Nanobody design against an eL8/eL30/eS12/Gadd45 domain protein

The target is a ribosomal protein eL8/eL30/eS12/Gadd45 domain-containing protein from the FCB group of bacteria, possibly a single domain of it. The starting nanobody sits against a helix near the C-terminus, where charged and small hydrophobic side chains mingle, and reaches a neighbouring loop.

Target sequence: MALLGIARRAGAVASGTGSTRRALKEGRARLVLFAQDASETQRDKVMKLLVHGRTPRAIVGTREALGLAVGSAPVSAVAVTDKELAKELIARLAVKSAIPVANGSRR

Starting nanobody: QVQLVETGGGSVQAGDSLTLSCAASERNLSDYVMGWYRQVPGKEREPVAALVVSSGTANYADSVEGRFTISRDNAKNTMYLRMSSLKPEDTAVYYCAANDLSASDLSKPYWGQGTQVTVSS

Computed backbone of the complex, before any changes:
């Protein structure tokens, strides 16, 4: 979570379902993170935009934890928009016990 | 296309050290996350360590943190996994992997063939 806070302060995070969807539509999203307790409705709104793309995704923490990490109210999704910070986060998540949002393998 | 070749596996005693190497065919891997995975027969492949090539930042699974070190020699285009204080639980086939985070297919890393590490008590 600390690395996500650094990304937020660098302006490299789109927080919340709406902003995440906008970042995906604009091709700015490099990594999408979902809260493990996100509602199916909120998750599906974002997942519809991921079905046809290859942006990596992972499930991390709770809505409260994600919100705290990015300095906001609880959120169901965030998008990391900086390629280098997304690489750092992906590498960290690759070696921790994260539960990715599955849609065939590691999409 | 990135081709990866692991070397350095072998049989050692608990407490010993062993260094694995992963030679890569592609010279410019700056947009890659590289890593080591291991697999015990009958189990899923599990992550061990990951390296952000551009920054040199290393990440480790909890089970190996403090004992293993991932690194890369840019001049030799080779990634290493230095394993110390080896335990019988570290016995596995070790694979290196390269994931191109700028490519259109982020879900399919390139894999090496694997190298066996056996740690006897």
């Amino acid at each position: 979570m600390a690395l996500l806070g650094i990304a937020r302060r660098a302006g490299a995070v789109a927080s919340g379902t709406g902003s995440t969807r906008r970042a995906l539509k604009e091709g700015r999203a490099r990594l999408v993170l979902f809260a493990q307790d996100a509602s199916e409705t909120q998750r599906d709104k974002v997942m519809k935009l991921l079905v046809h793309g290859r942006t990596p995704r992972a499930i991390v923490g709770t809505r409260e934890a994600l919100g705290l990490a990015v300095g906001s109210a609880p959120v169901s999704a965030v998008a990391v928009t900086d390629k280098e910070l997304a690489k750092e986060l992906i590498a960290r998540l690759a070696v921790k016990s994260a539960i990715p949002v599955a849609n065939g393998s590691r999409r | 296309q990135v081709q990866l070749v692991e070397t350095g596996g072998g049989s050692v005693q608990a407490g010993d050290s062993l260094t694995l190497s992963c030679a890569a065919s592609e010279r410019n891997l700056s947009d890659y996350v590289m890593g080591w995975y291991r697999q015990v027969p009958g189990k899923e492949r599990e992550p061990v360590a990951a390296l952000v090539v551009s920054s040199g930042t290393a990440n480790y699974a909890d089970s190996v943190e403090g004992r293993f070190t991932i690194s890369r020699d840019n001049a030799k285009n080779t990634m290493y996994l230095r394993m110390s204080s080896l335990k019988p639980e570290d016995t596995a086939v070790y694979y290196c992997a390269a994931n191109d985070l700028s490519a259109s297919d982020l879900s399919k890393p390139y894999w090496g063939q694997g190298t066996q590490v056996t740690v006897s008590s």

All structures and effects on binding here are a model's computed guesses, presumably reasonable but never measured. Numbering is sequential along each chain rather than by an antibody scheme. Each round mutates the parent, the best binder so far.

Round 1 makes A50G, S55T and S102G, and comes out behind in the prediction. In the parent, Ala50 rests on target Ala91, Ser55 hydrogen bonds to target Glu88, and Ser102 grazes target Lys83. The variant cannot be placed reliably. The glycines may remove packing and loosen the loops, but no mutation can be singled out.

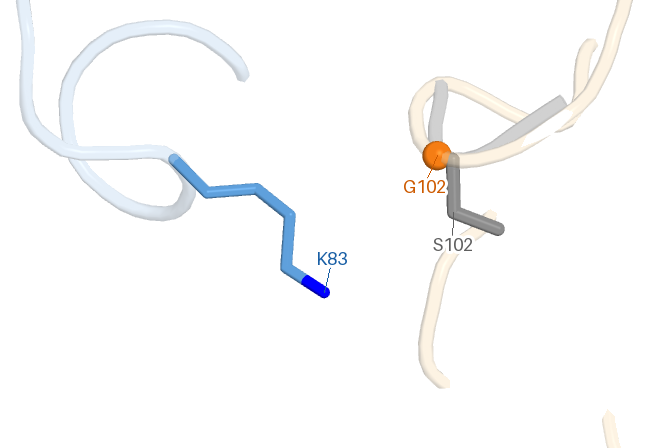
S102G near target Lys83, overlaid on the parent's pose, with the old side chain gray, the new residue orange and the target blue. The close-ups each come from a single predicted structure, whose polar contacts are dashed; the text follows the consensus of the predictions, so the two can differ.

Round 2 makes A103S, S104P and S107Q in CDR3, and is predicted to strengthen binding greatly. Where Ser107 had no lasting contact, Gln107 lies against target Pro100 and pairs backbone to backbone with target Ala102. Ser103 brushes target Arg54 and Pro56, while Pro104 meets that arginine more lightly than serine did. The pose shifts, bringing binder Tyr37 onto target Val101 and costing binder Tyr60 its backbone bond to target Lys96. Engaging the target's C-terminal tail plausibly explains the gain. All three mutations carry forward.

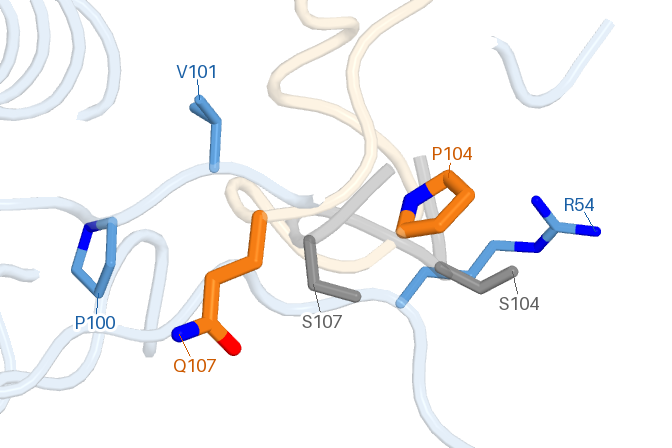
S107Q and S104P with target Arg54, Pro100 and Val101, the old binder overlaid on the new pose.

Round 3 makes V33A in CDR1, and the predicted effect is strongly negative. The parent's Val33 nestles among target Lys87, Ile90 and Ala91, whereas the variant finds no convincing pose. Alanine is probably too short to fill this space.

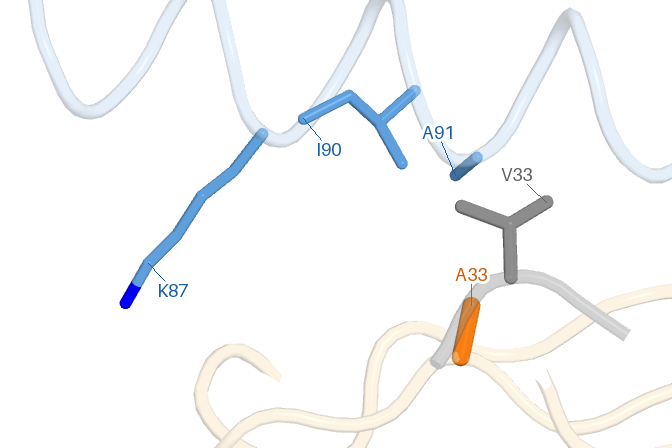
V33A with target Lys87, Ile90 and Ala91.

Round 4 pairs S30P with S54N and is predicted to destabilize the complex severely. In the parent, the Ser30 backbone hydrogen bonds to target Lys87, and Ser54 bonds to target Glu84 and Lys87. The variant's placement is too uncertain to read new contacts. Proline may distort CDR1, though it is not tested alone.

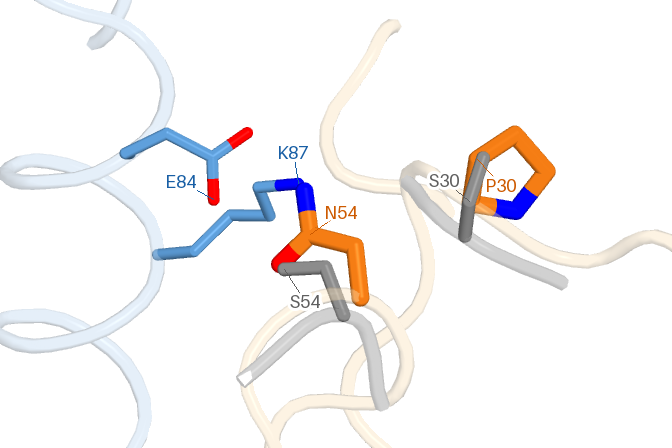
S54N and S30P with target Glu84 and Lys87, overlaid on the parent's pose.

Round 5 makes N99I and L101T in CDR3, and comes out ahead in the prediction. Asn99 had no regular partner, while Ile99 just reaches target Ile90 and Ala94. Thr101 keeps the leucine's contacts with target Lys87 and Ile90 but leaves Pro56, and binder Pro104 settles onto target Arg54. The pair may fit the helix better, although binder Val33 loses some packing. This variant becomes the parent.

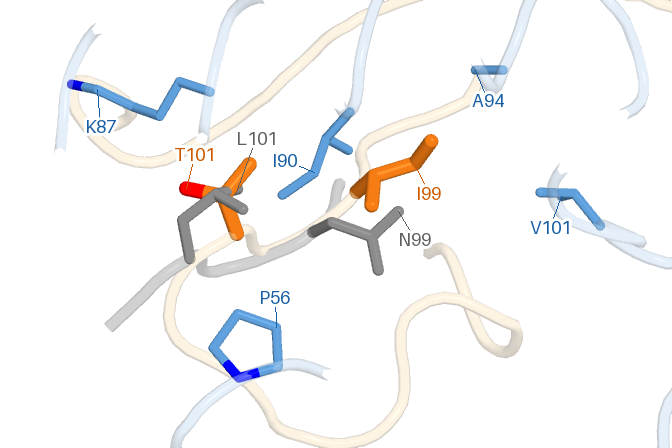
L101T and N99I with target Pro56, Lys87, Ile90 and Ala94.

Round 6, T101V, is predicted to weaken binding sharply. Valine meets target Lys87 and Ile90 just as threonine does. Elsewhere a few contacts form, and binder Pro104 leaves target Arg57, which hardly explains so large a drop. Since the side chains are nearly the same shape, the threonine hydroxyl may matter, perhaps to the loop's conformation.

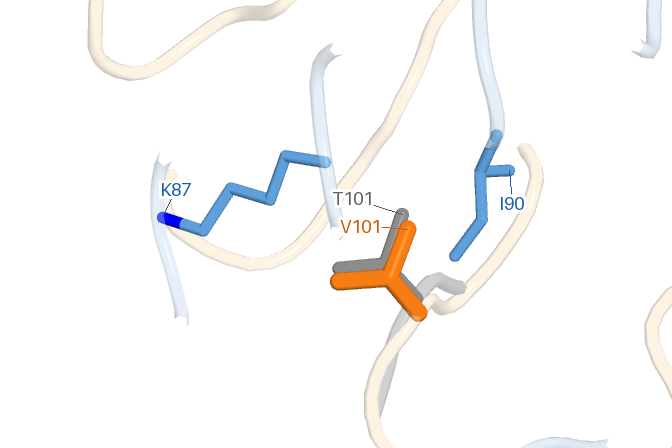
T101V with target Lys87 and Ile90.

Round 7 makes P104M and L106N, and falls far behind in the prediction. The parent's Leu106 sits in a hydrophobic patch of target Pro56, Ile90 and Ile99, while Asn106 holds on to nothing. Met104 trades the proline's packing against target Arg54 and Arg57 for a backbone bond to Arg54. The pose moves, and binder Pro109 and Trp111 leave target Val101. A polar amide probably suits the patch poorly, though losing the proline may also contribute.

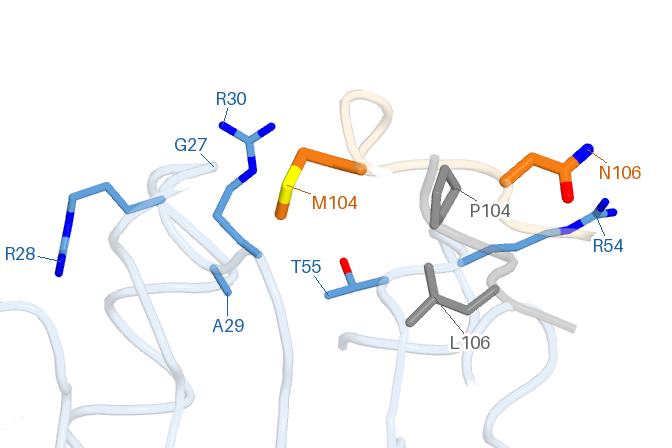
P104M and L106N with target Arg28, Arg30, Arg54 and Thr55, the old binder overlaid on the new pose.

Round 8 tries V33F, with a negative predicted effect. Val33 now contacts only target Ala91, and the ring extends this to Ile90 and Ala94. However, binder Ala50 loses target Ala91, Pro104 loses target Arg57, and Trp111 loses target Val101. Despite some gains elsewhere, the bulk seems to disturb the wider fit.

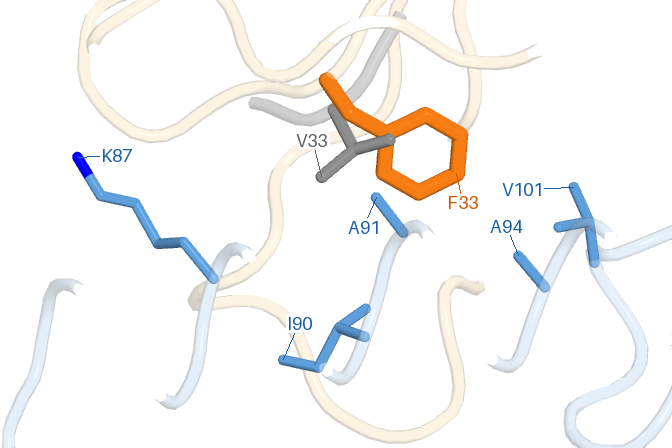
V33F with target Lys87, Ile90, Ala91, Ala94 and Val101.

Round 9 combines S54N, S102N and K108I, and comes out about level in the prediction. Asn54 keeps the bond to target Glu84 but drops Lys87, and Asn102 adds one to target Lys83. Unlike the lysine, Ile108 engages target Arg106, through packing and a backbone bond. Gains and losses may cancel, and the parent stays. Tolerance of Asn54 here makes proline the likelier problem in round 4.

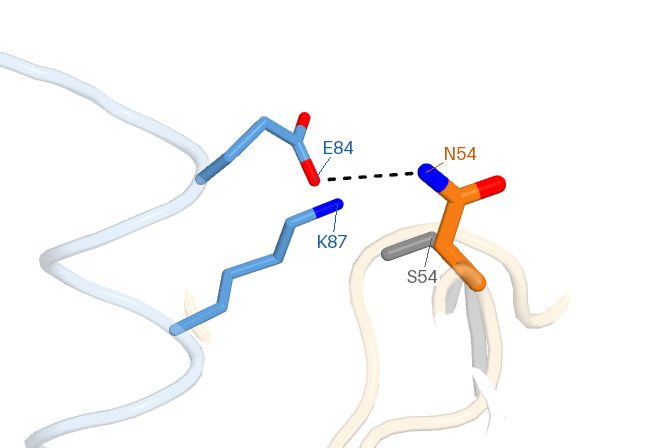
S54N with target Glu84 and Lys87.

Round 10 makes S30A, T57L and P104V, and is predicted to weaken binding. Ala30 retains the backbone bond to target Lys87, Leu57 still lies on target Glu88, and Val104 still meets target Arg54 and Arg57. The contacts do not explain the loss. Leucine beside an acid, or a less rigid CDR3, could be responsible.

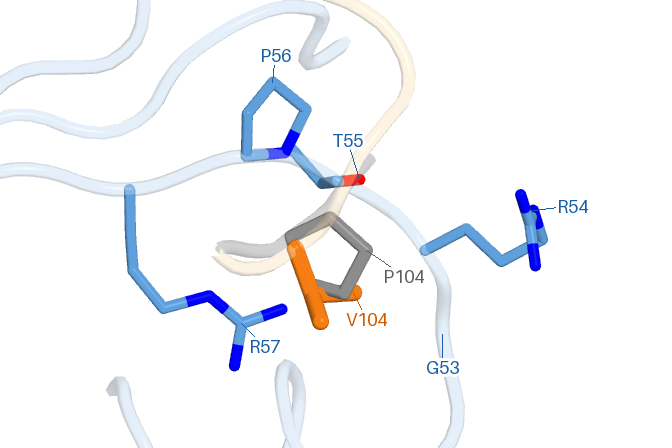
P104V with the target stretch from Gly53 to Arg57.

In round 11, V33Y and Q107S have a large negative predicted effect. The parent's Val33 and Gln107 rest on target Ala91 and Pro100 respectively, and no dependable pose emerges without them. Crowding by tyrosine would agree with round 8, but the shorter serine may also loosen the hold on the tail.

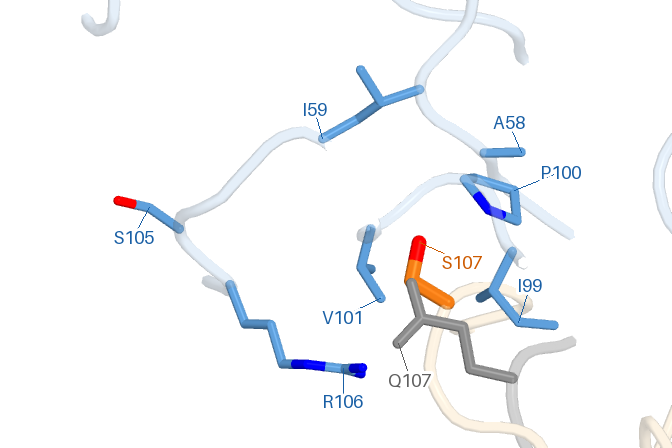
Q107S with target Ile99, Pro100, Val101 and nearby residues.

Round 12 makes N59Q, P104M and Q107A, and comes out behind in the prediction. In CDR2, Gln59 exchanges a hydrogen bond to target Glu88 for one to Arg92 and covers more helix. Met104 keeps the proline's packing and adds a backbone bond to target Arg54. Ala107 bonds to the backbone of target Ala102 but gives up Pro100. That lost packing, or the proline's lost rigidity, may outweigh the additions.

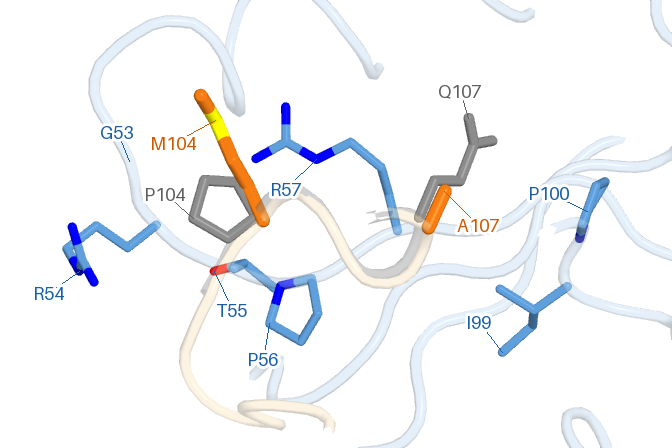
P104M and Q107A with target Arg54, Arg57, Ile99 and Pro100.

Round 13 brings D31S, L106R and K108D, and is predicted to destabilize the complex greatly. The parent's Asp31 forms salt bridges with target Lys83 and Lys87, Leu106 fills the hydrophobic patch, and Lys108 has no stable partner. The variant has no trustworthy pose. Removing the salt bridges and pushing a charge into the patch are both plausible causes.

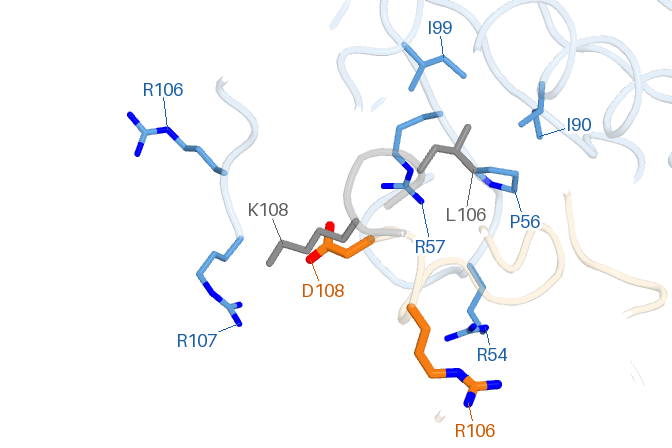
L106R and K108D with target Pro56, Ile90, Ile99 and Arg106, overlaid on the parent's pose.

Round 14 makes K108L, and the predicted effect is positive. Where lysine was unengaged, Leu108 lies along target Arg106 and bonds to it through its backbone. Binder Gln107 gains a bond to the backbone of target Ala102, and binder Trp111 to those of target Ala102 and Gly104. Removing a positive charge probably lets the basic tail draw closer. This variant becomes the parent.

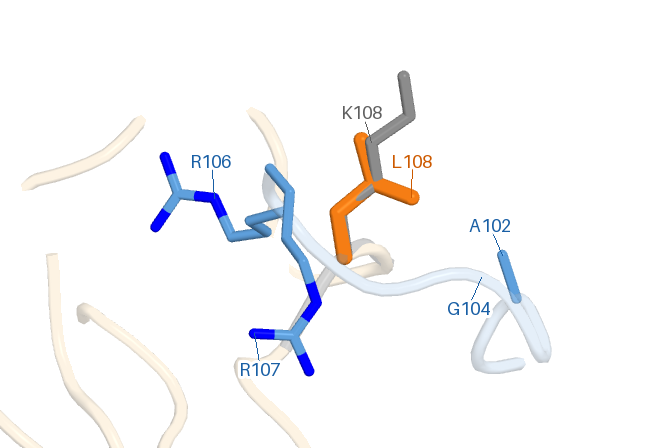
K108L with target Ala102, Gly104, Arg106 and Arg107.

Round 15, S30D, leaves predicted binding essentially unchanged. The bond to target Lys87 survives, presumably because it uses the binder's backbone, although packing against target Arg57 and Arg106 lessens elsewhere. The parent is kept.

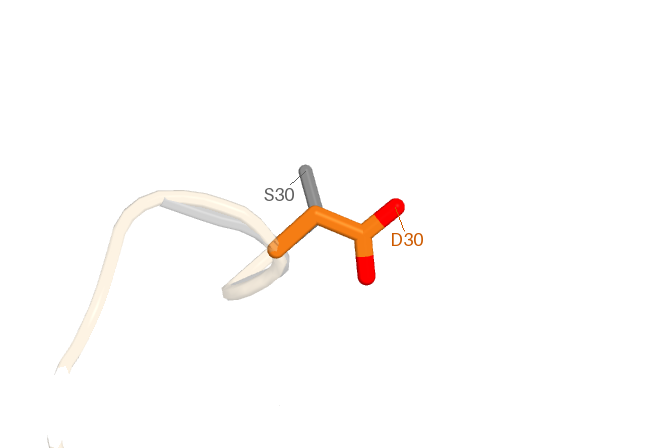
S30D, with no target residue close enough to draw.

Round 16 makes V52I and D100E, and lands far behind in the prediction. Ile52 keeps the valine's contacts with target Lys87 and Glu88 and reaches Ala91, which binder Ala50 loses. Glu100 still skims target Arg54 but no longer Arg106. Bonds from binder Asn59 to target Glu88 and from binder Ser102 to target Arg54 disappear. Either larger side chain may be displacing its neighbours.

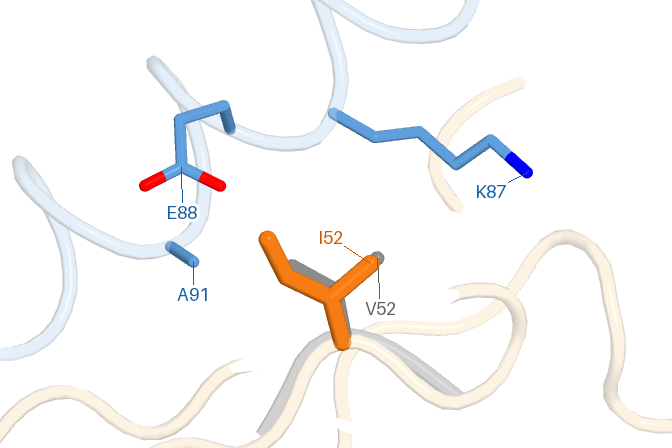
V52I with target Lys87, Glu88 and Ala91.

Round 17 makes T57S in CDR2, and the predicted effect is about neutral. Serine hydrogen bonds to target Glu88 where threonine leaned against it, while binder Leu108 loses its backbone bond to target Arg106. The exchange appears even, and the parent stays.

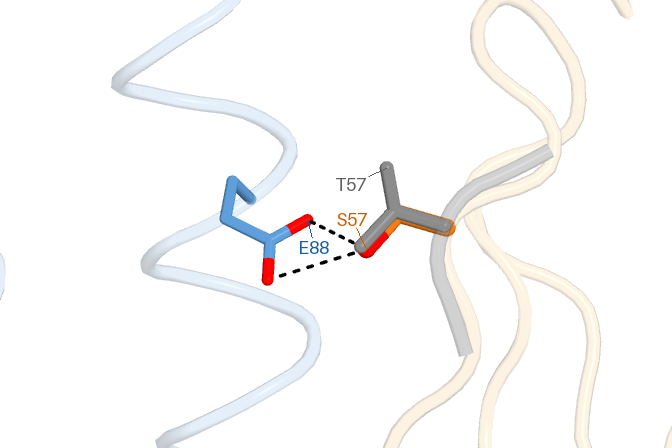
T57S with target Glu88.

The best design is the round 14 variant, carrying N99I, L101T, A103S, S104P, S107Q and K108L. It comes out far ahead of the start in the prediction, with a confidently modelled interface.

Final nanobody: QVQLVETGGGSVQAGDSLTLSCAASERNLSDYVMGWYRQVPGKEREPVAALVVSSGTANYADSVEGRFTISRDNAKNTMYLRMSSLKPEDTAVYYCAAIDTSSPDLQLPYWGQGTQVTVSS

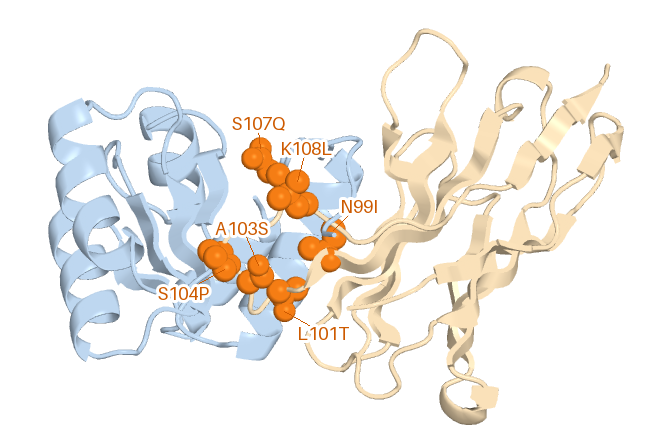
The final complex, with the target pale blue, the binder pale orange and side chains that differ from the start as orange spheres.

The predictions favor a binder that holds both the target's helix and its tail. Along the helix, they favor an acid at binder position 31 facing target Lys83 and Lys87, compact hydrophobic residues at binder positions 33, 50 and 52, a hydrogen-bonding side chain at 54, and threonine over valine at 101. Further along CDR3, the preferred set is Pro104 against target Arg54 and Arg57, Leu106 in the hydrophobic patch, Gln107 on target Pro100, and uncharged Leu108 beside target Arg106, with the binder's framework Tyr37 and Trp111 covering target Val101. Binder positions 30 and 57 tolerate aspartate and serine respectively. The predictions disfavor shrinking binder Val33 or making it aromatic and, on the weaker evidence of combined mutations, proline at 30, polar or charged residues at 106, extra bulk at 52 and 100, and replacing Pro104.